# Designing a minibinder against a Chloroflexota DUF5678 protein

The target is a DUF5678 domain-containing protein from Chloroflexota.

Target sequence: MDVIVLRSDLRETLKKDAEQEARSVNDLVNEAVEHYLRERQQAKLDTEIAAYEAMHDELRQKYLGEWVAVHDQKLVEHDSDGLALYRRVRARFGRISVLIRQVTEESVEEVWIRTPSTGKIAP

Starting binder: GIYRYLSKYSKKAIKRGLKILKEQLLSADYKAKVIVDLEDQKVVIDILRYIAENYGLNYKVKNYGNYLKILLIFEGMSDEENIRRLRKILKKQ

Modelled complex:
């Protein structure tokens, strides 16, 4: 079992925060690491989204309606079956974040989810 | 409540969608971002629809496949207050 060593200033801060919050230092560390790893995954996906948008005209011409996998800012795989693509990408790249989406007419797909407004009801 | 509204999904699928949203939105910054397996995407969006209709939230969801960006839009409120409302509602589910 590998040991992870924290800098003394971090240990002091975490001990103080854990004591003040009545929590274990382990819980605080796990929470912070989970947050950091998720932010890294999100940052990578944001980069791949920008790459998809830059490639969108070409992808629309070649692969409209298919699913694409974008990794390291490149198209690495495509498939008409999104779940088949997803499983194959997971097998190839493991837990590395890869953008997997359907190629659509618009580069960004948006859905509005609203409560009824105070506006008029259509005829 | 939510299980009757989303009765087309199994209870297990609804619980999994709620777990995804709770884990990724309760600790996040003011921009709500959700990484989601493709098989869970529909139930996650439908959970967000349930919440909007039953609690009076408005949002736009940018759908990037296995990644969703949720922009909470509510007149006169900051992004911080909007996400705080969503978090409070998610905790009750």

All structures and effects here are computed predictions, and real binding may differ.

## The binder's second and third strands

The first mutant changes glutamine 24 to lysine and asparagine 58 to isoleucine, and comes out behind in the prediction. On the binder's second helix, Lys24 brings a positive charge close to the target's Arg38. On the second strand, Ile58 rests against the target's Trp112 and Arg114 but cannot make asparagine's hydrogen bond to the Thr115 backbone. Either could be costly.

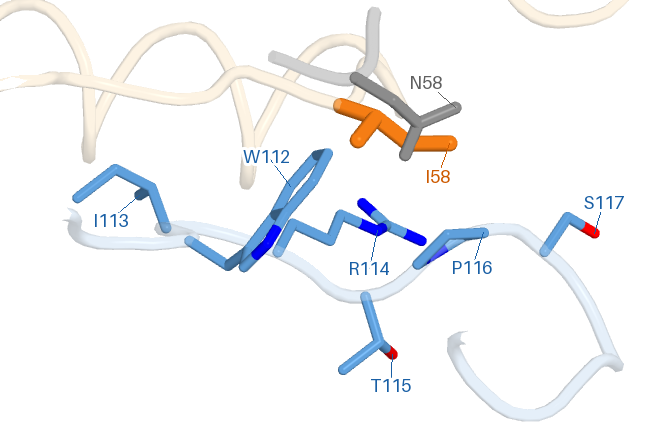
Asparagine 58 to isoleucine near Trp112, Arg114 and Thr115, with the old side chain gray, the new one orange and target residues blue. Here and below, any dashes link polar atoms that lie close in one sampled model; a bond that most other predictions lack is treated as absent in the text.

With glycine 56 to serine and tyrosine 67 to threonine, predicted affinity decreases. Loop position 56 only grazes the target either way. Tyr67, on the third strand, lies against Gln42, Leu45 and Ile49 of a target helix, a surface that the short threonine probably cannot cover.

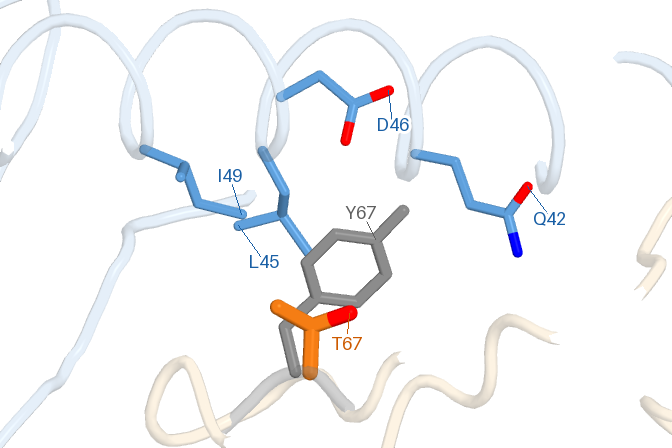
Tyrosine 67 to threonine beside the target's Gln42, Leu45 and Ile49.

## The binder's loops and first strand

Swapping aspartate 37 to asparagine and asparagine 66 to leucine is predicted to be very damaging. The binder has no reliable placement, so only the old contacts offer clues. In the parent sequence, Asp37 hydrogen-bonds to the target's Tyr86, and the Asn66 side chain to the backbone of its Val98 and Ile100. Leucine's side chain cannot form such bonds.

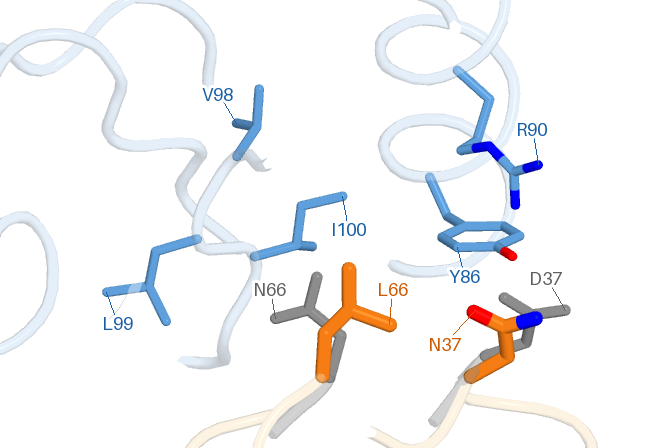
Aspartate 37 to asparagine and asparagine 66 to leucine, with the target's Tyr86, Val98 and Ile100.

Glutamate 23 to serine with asparagine 66 to aspartate falls far behind in the prediction, again without a dependable pose. Glu23 hardly reaches the target, making position 66 the likelier cause. Aspartate has asparagine's shape but lacks the amide NH₂ that can donate to backbone carbonyls.

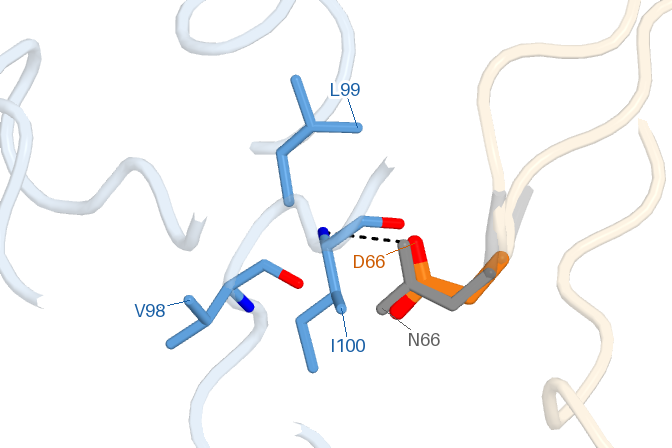
Asparagine 66 to aspartate near the target's Val98, Leu99 and Ile100.

Next come isoleucine 35 to valine and leucine 38 to aspartate, and predicted affinity decreases sharply. On the first strand, the smaller Val35 keeps the target's Gln41 and Leu45 but loses Gln42. In the following loop, Leu38 nestles against the target's Trp67 and Tyr86, a contact that Asp38 largely gives up. A charge probably suits this aromatic patch poorly.

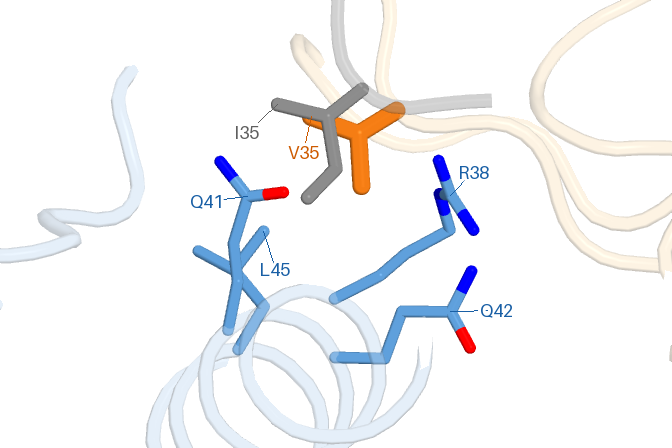
Isoleucine 35 to valine among the target's Gln41, Gln42 and Leu45.

## The target's glutamates and long helix

Leucine 26 to lysine with lysine 62 to arginine is predicted to be advantageous. Lys26 brushes the target's Glu31, where leucine made no lasting contact. On the second strand, Arg62 retains lysine's packing against the target's Val108 and Glu110 and adds a salt bridge to Glu110. Both swaps plausibly suit their acidic neighbors, and both enter the parent sequence.

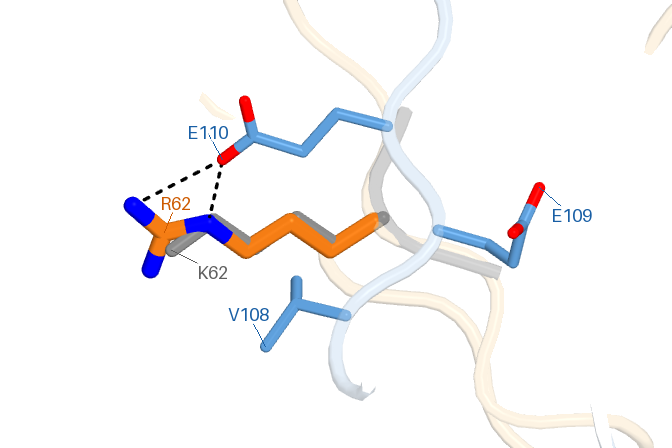
Lysine 62 to arginine beside the target's Val108 and Glu110.

Predicted affinity increases with serine 27 to histidine and aspartate 37 to serine. Ser27 scarcely reaches the target's His35, whereas the larger His27 lies against His35 and Glu31 and hydrogen-bonds to the latter. Ser37 still touches the target's Tyr86, without aspartate's hydrogen bond. The added loop contacts may outweigh that loss, and both swaps carry forward.

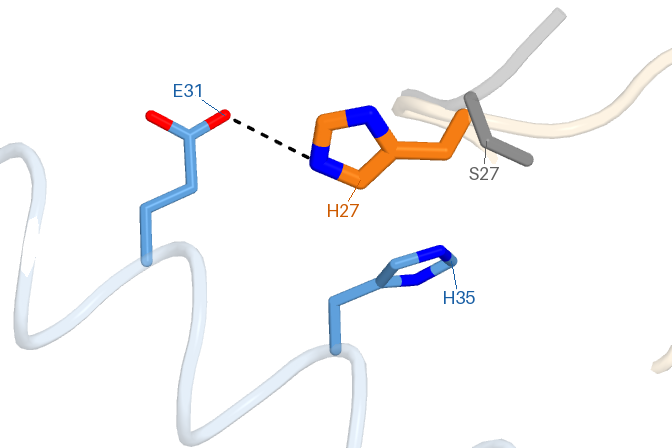
Serine 27 to histidine next to the target's Glu31 and His35.

The mutant with isoleucine 35 to methionine and leucine 57 to tryptophan comes out behind in the prediction. Met35 keeps isoleucine's partners and also reaches the target's Arg38, while loop position 57 remains peripheral. The contacts do not explain the decline.

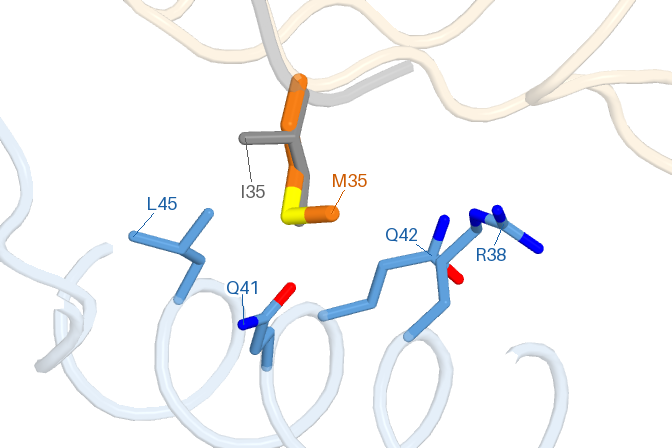
Isoleucine 35 to methionine with the target's Arg38, Gln41, Gln42 and Leu45.

## The paired strands and neighboring loop

Asparagine 58 to aspartate with tyrosine 59 to phenylalanine is predicted to be tolerated, and the parent sequence stays. Asp58 preserves the bond to the target's Thr115 backbone and adds one to its side chain. Phe59 packs and pairs backbones with the target's Ile113 just as tyrosine does, suggesting the hydroxyl is dispensable.

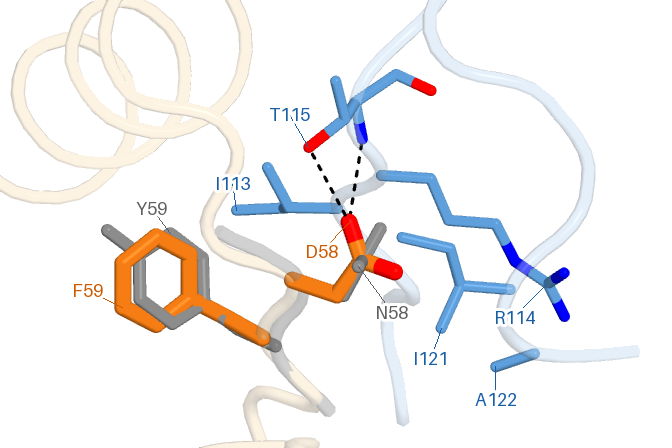
Asparagine 58 to aspartate and tyrosine 59 to phenylalanine, along the target's Ile113, Arg114 and Thr115.

Combining tyrosine 59 to leucine with asparagine 66 to arginine is predicted to be highly damaging. Leu59 maintains the contacts with the target's Ile113. Arg66 keeps the backbone pairing with the target's Ile100 and reaches Tyr86, but asparagine's side-chain bonds vanish, as does the binder's Ser37 contact with Tyr86. Arginine can donate hydrogen bonds, yet is probably too long here.

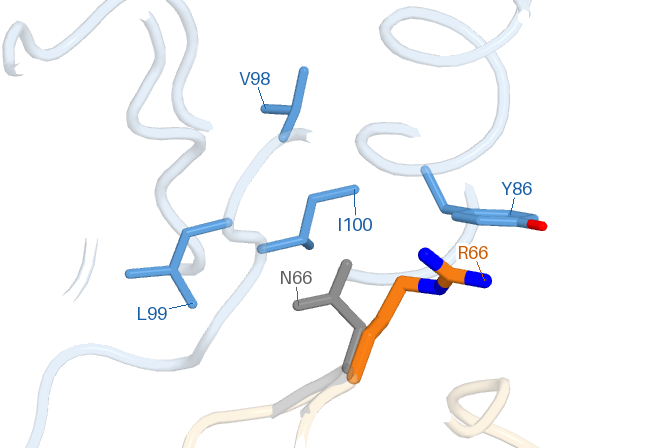
Asparagine 66 to arginine near the target's Tyr86, Val98 and Ile100.

Alanine 52 to asparagine and lysine 60 to alanine leave predicted affinity about level, and neither is kept. On the third helix, Asn52 gains packing against the target's Ile113 and Arg114. Ala60 still touches the target's Trp112 but loses Glu110. These changes may cancel, or each may matter little.

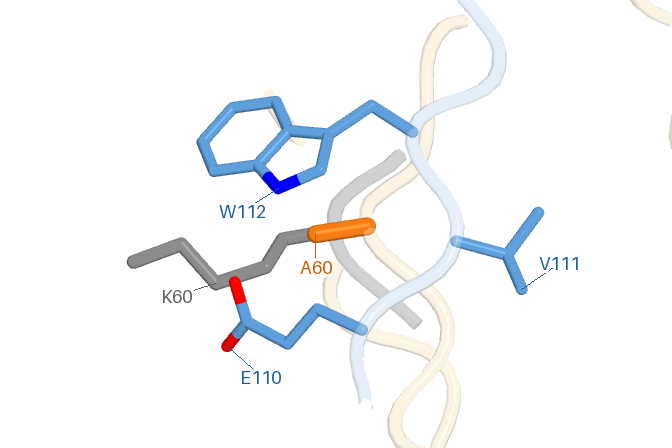
Lysine 60 to alanine opposite the target's Glu110 and Trp112.

Predicted affinity decreases steeply with tyrosine 59 to isoleucine and tyrosine 67 to aspartate. Ile59 retains backbone pairing with the target's Ile113 but loses the packing. In the parent sequence, Tyr67 now also hydrogen-bonds to the target's Asp46. Asp67 leaves that helix altogether in a shifted pose, perhaps because it is both too small and repelled by Asp46.

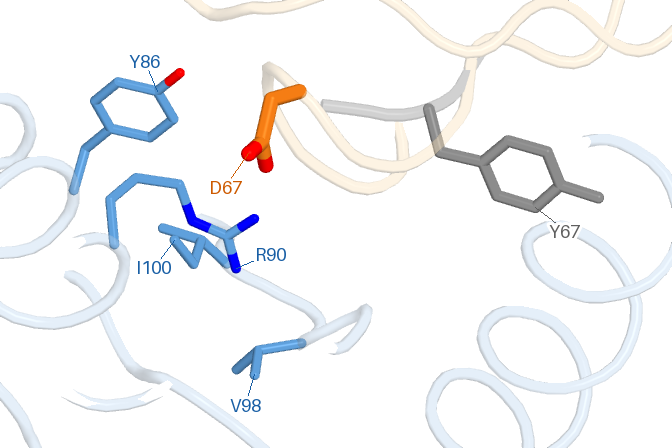
Tyrosine 67 to aspartate near the target's Tyr86, Val98 and Ile100, with the old binder overlaid on the new pose.

## Around the target's aromatic residues

Histidine 27 to tyrosine with tyrosine 59 to phenylalanine finishes roughly even in the prediction and is not adopted. Tyr27 reproduces histidine's hydrogen bond to the target's Glu31 and its packing on His35, so either polar ring seems to serve. Phe59 again preserves the contacts with the target's Ile113.

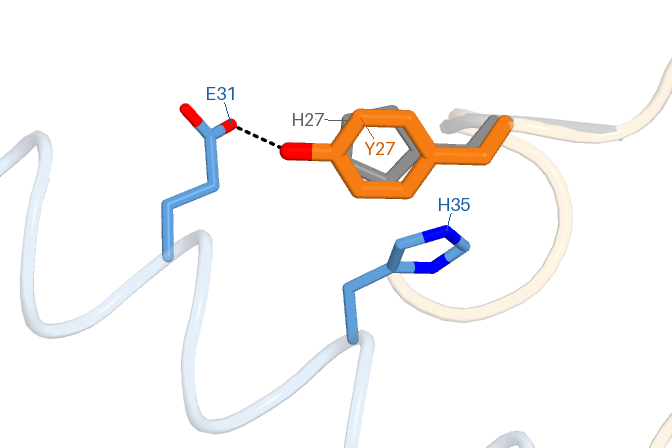
Histidine 27 to tyrosine beside the target's Glu31 and His35.

Leucine 57 to threonine with asparagine 66 to tyrosine lands far behind in the prediction. Thr57 gains a hydrogen bond from its backbone to the target's Thr115. Tyr66, however, trades asparagine's side-chain bonds for packing on the target's Tyr86, and the binder's Ile35, Ser37 and Leu38 all lose contacts. The bulky ring may push that region away.

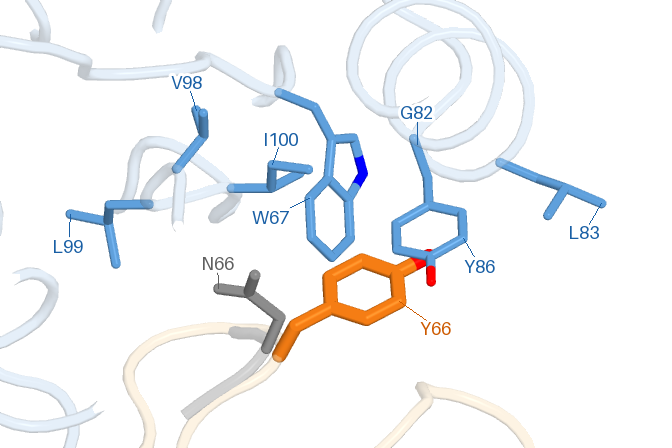
Asparagine 66 to tyrosine among the target's Tyr86, Val98 and Ile100.

For leucine 48 to methionine and asparagine 66 to phenylalanine, predicted affinity decreases greatly. Met48, on the third helix, loses only a glancing contact with the target's Ile113. Phe66 behaves like tyrosine, forfeiting the side-chain bonds and meeting the target's Tyr86, which the binder's Ser37 and Leu38 no longer pack against. Extra bulk appears a poor substitute for the amide.

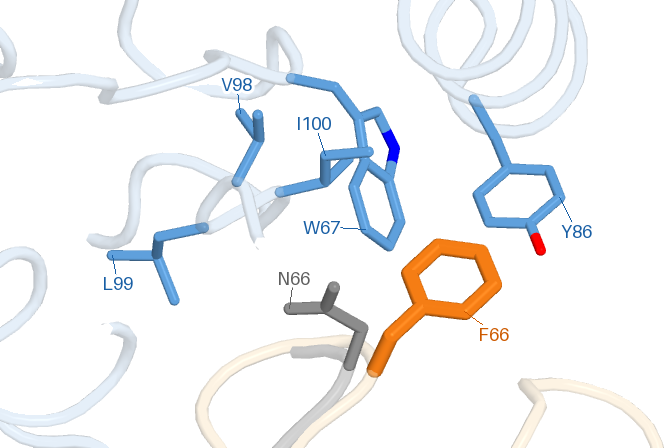
Asparagine 66 to phenylalanine with the target's Trp67, Tyr86 and Ile100.

## Across the binder's sheet

The mutant with lysine 60 to arginine and tyrosine 67 to asparagine is predicted to be severely damaging. Arg60 forms a salt bridge with the target's Glu110. Asn67 still touches the target's Leu45 and Ile49 but loses Gln42 and Asp46, and the binder's Asn66 stops packing on Ile100. As with threonine and aspartate, the missing ring is the likely problem.

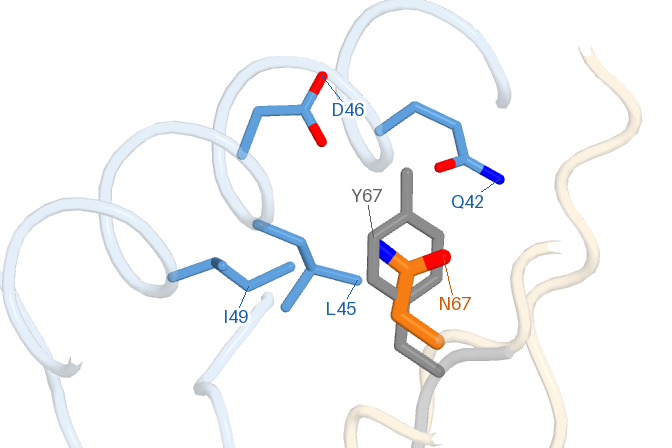
Tyrosine 67 to asparagine facing the target's Gln42, Leu45, Asp46 and Ile49.

Tyrosine 59 to phenylalanine with leucine 72 to proline comes out ahead in the prediction, and both swaps are kept. Phe59 holds the same contacts, and the binder's Leu48 now packs on the target's Ile113. Position 72, on the third strand, has no stable target contact before or after. The earlier Phe59 mutants came out level, hinting at an indirect effect of proline, but the contacts do not establish the cause.

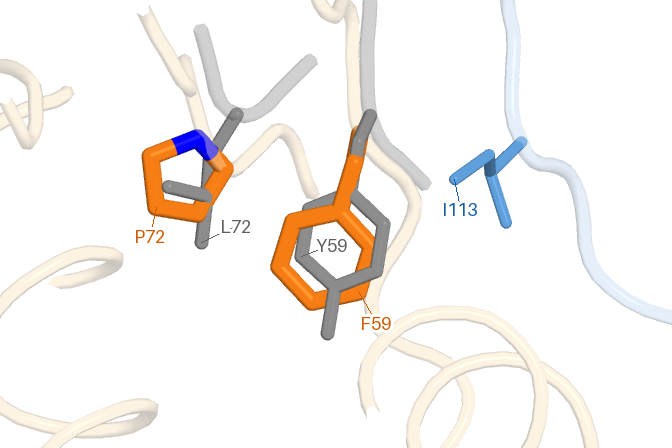
Tyrosine 59 to phenylalanine and leucine 72 to proline, with the target's Ile113.

## What this target wants

That last mutant is the best design overall, far ahead of the start in the prediction and with a confidently modelled interface. It carries Lys26, His27, Ser37, Phe59, Arg62 and Pro72.

Final binder: GIYRYLSKYSKKAIKRGLKILKEQLKHADYKAKVIVSLEDQKVVIDILRYIAENYGLNFKVRNYGNYLKILPIFEGMSDEENIRRLRKILKKQ

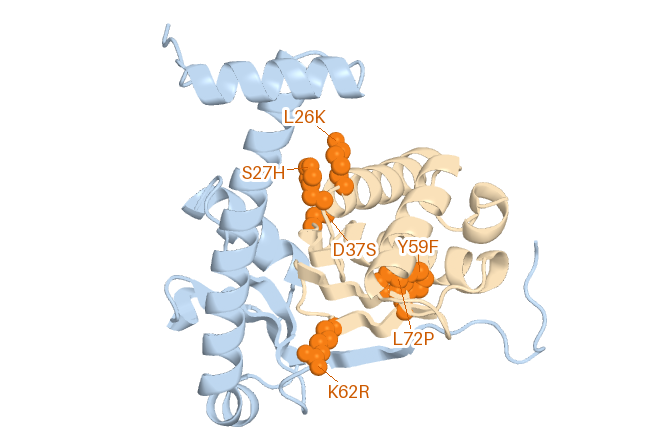
The final complex, with the target pale blue, the binder pale orange and side chains that differ from the start as orange spheres.

The predictions favor a binder whose second strand pairs with the target's backbone at Glu109, Val111 and Ile113. Along that strand, they favor a small hydrogen-bonding residue at 58, an aromatic ring at 59 and arginine at 62, facing the target's Glu110.

Binder positions 66 and 67 look most demanding, although each was only changed alongside another swap. Asparagine suits 66, where its compact amide bonds to the target's backbone, and tyrosine suits 67, where it covers the target's Leu45 and Ile49 and bonds to Asp46. Elsewhere, the better designs keep hydrophobic Ile35 and Leu38, and place Lys26 and a polar ring at 27 near the target's Glu31.

The predictions argue against replacing Asn66 or shrinking Tyr67 and, more tentatively, against an acid at binder position 38 or a positive charge at 24.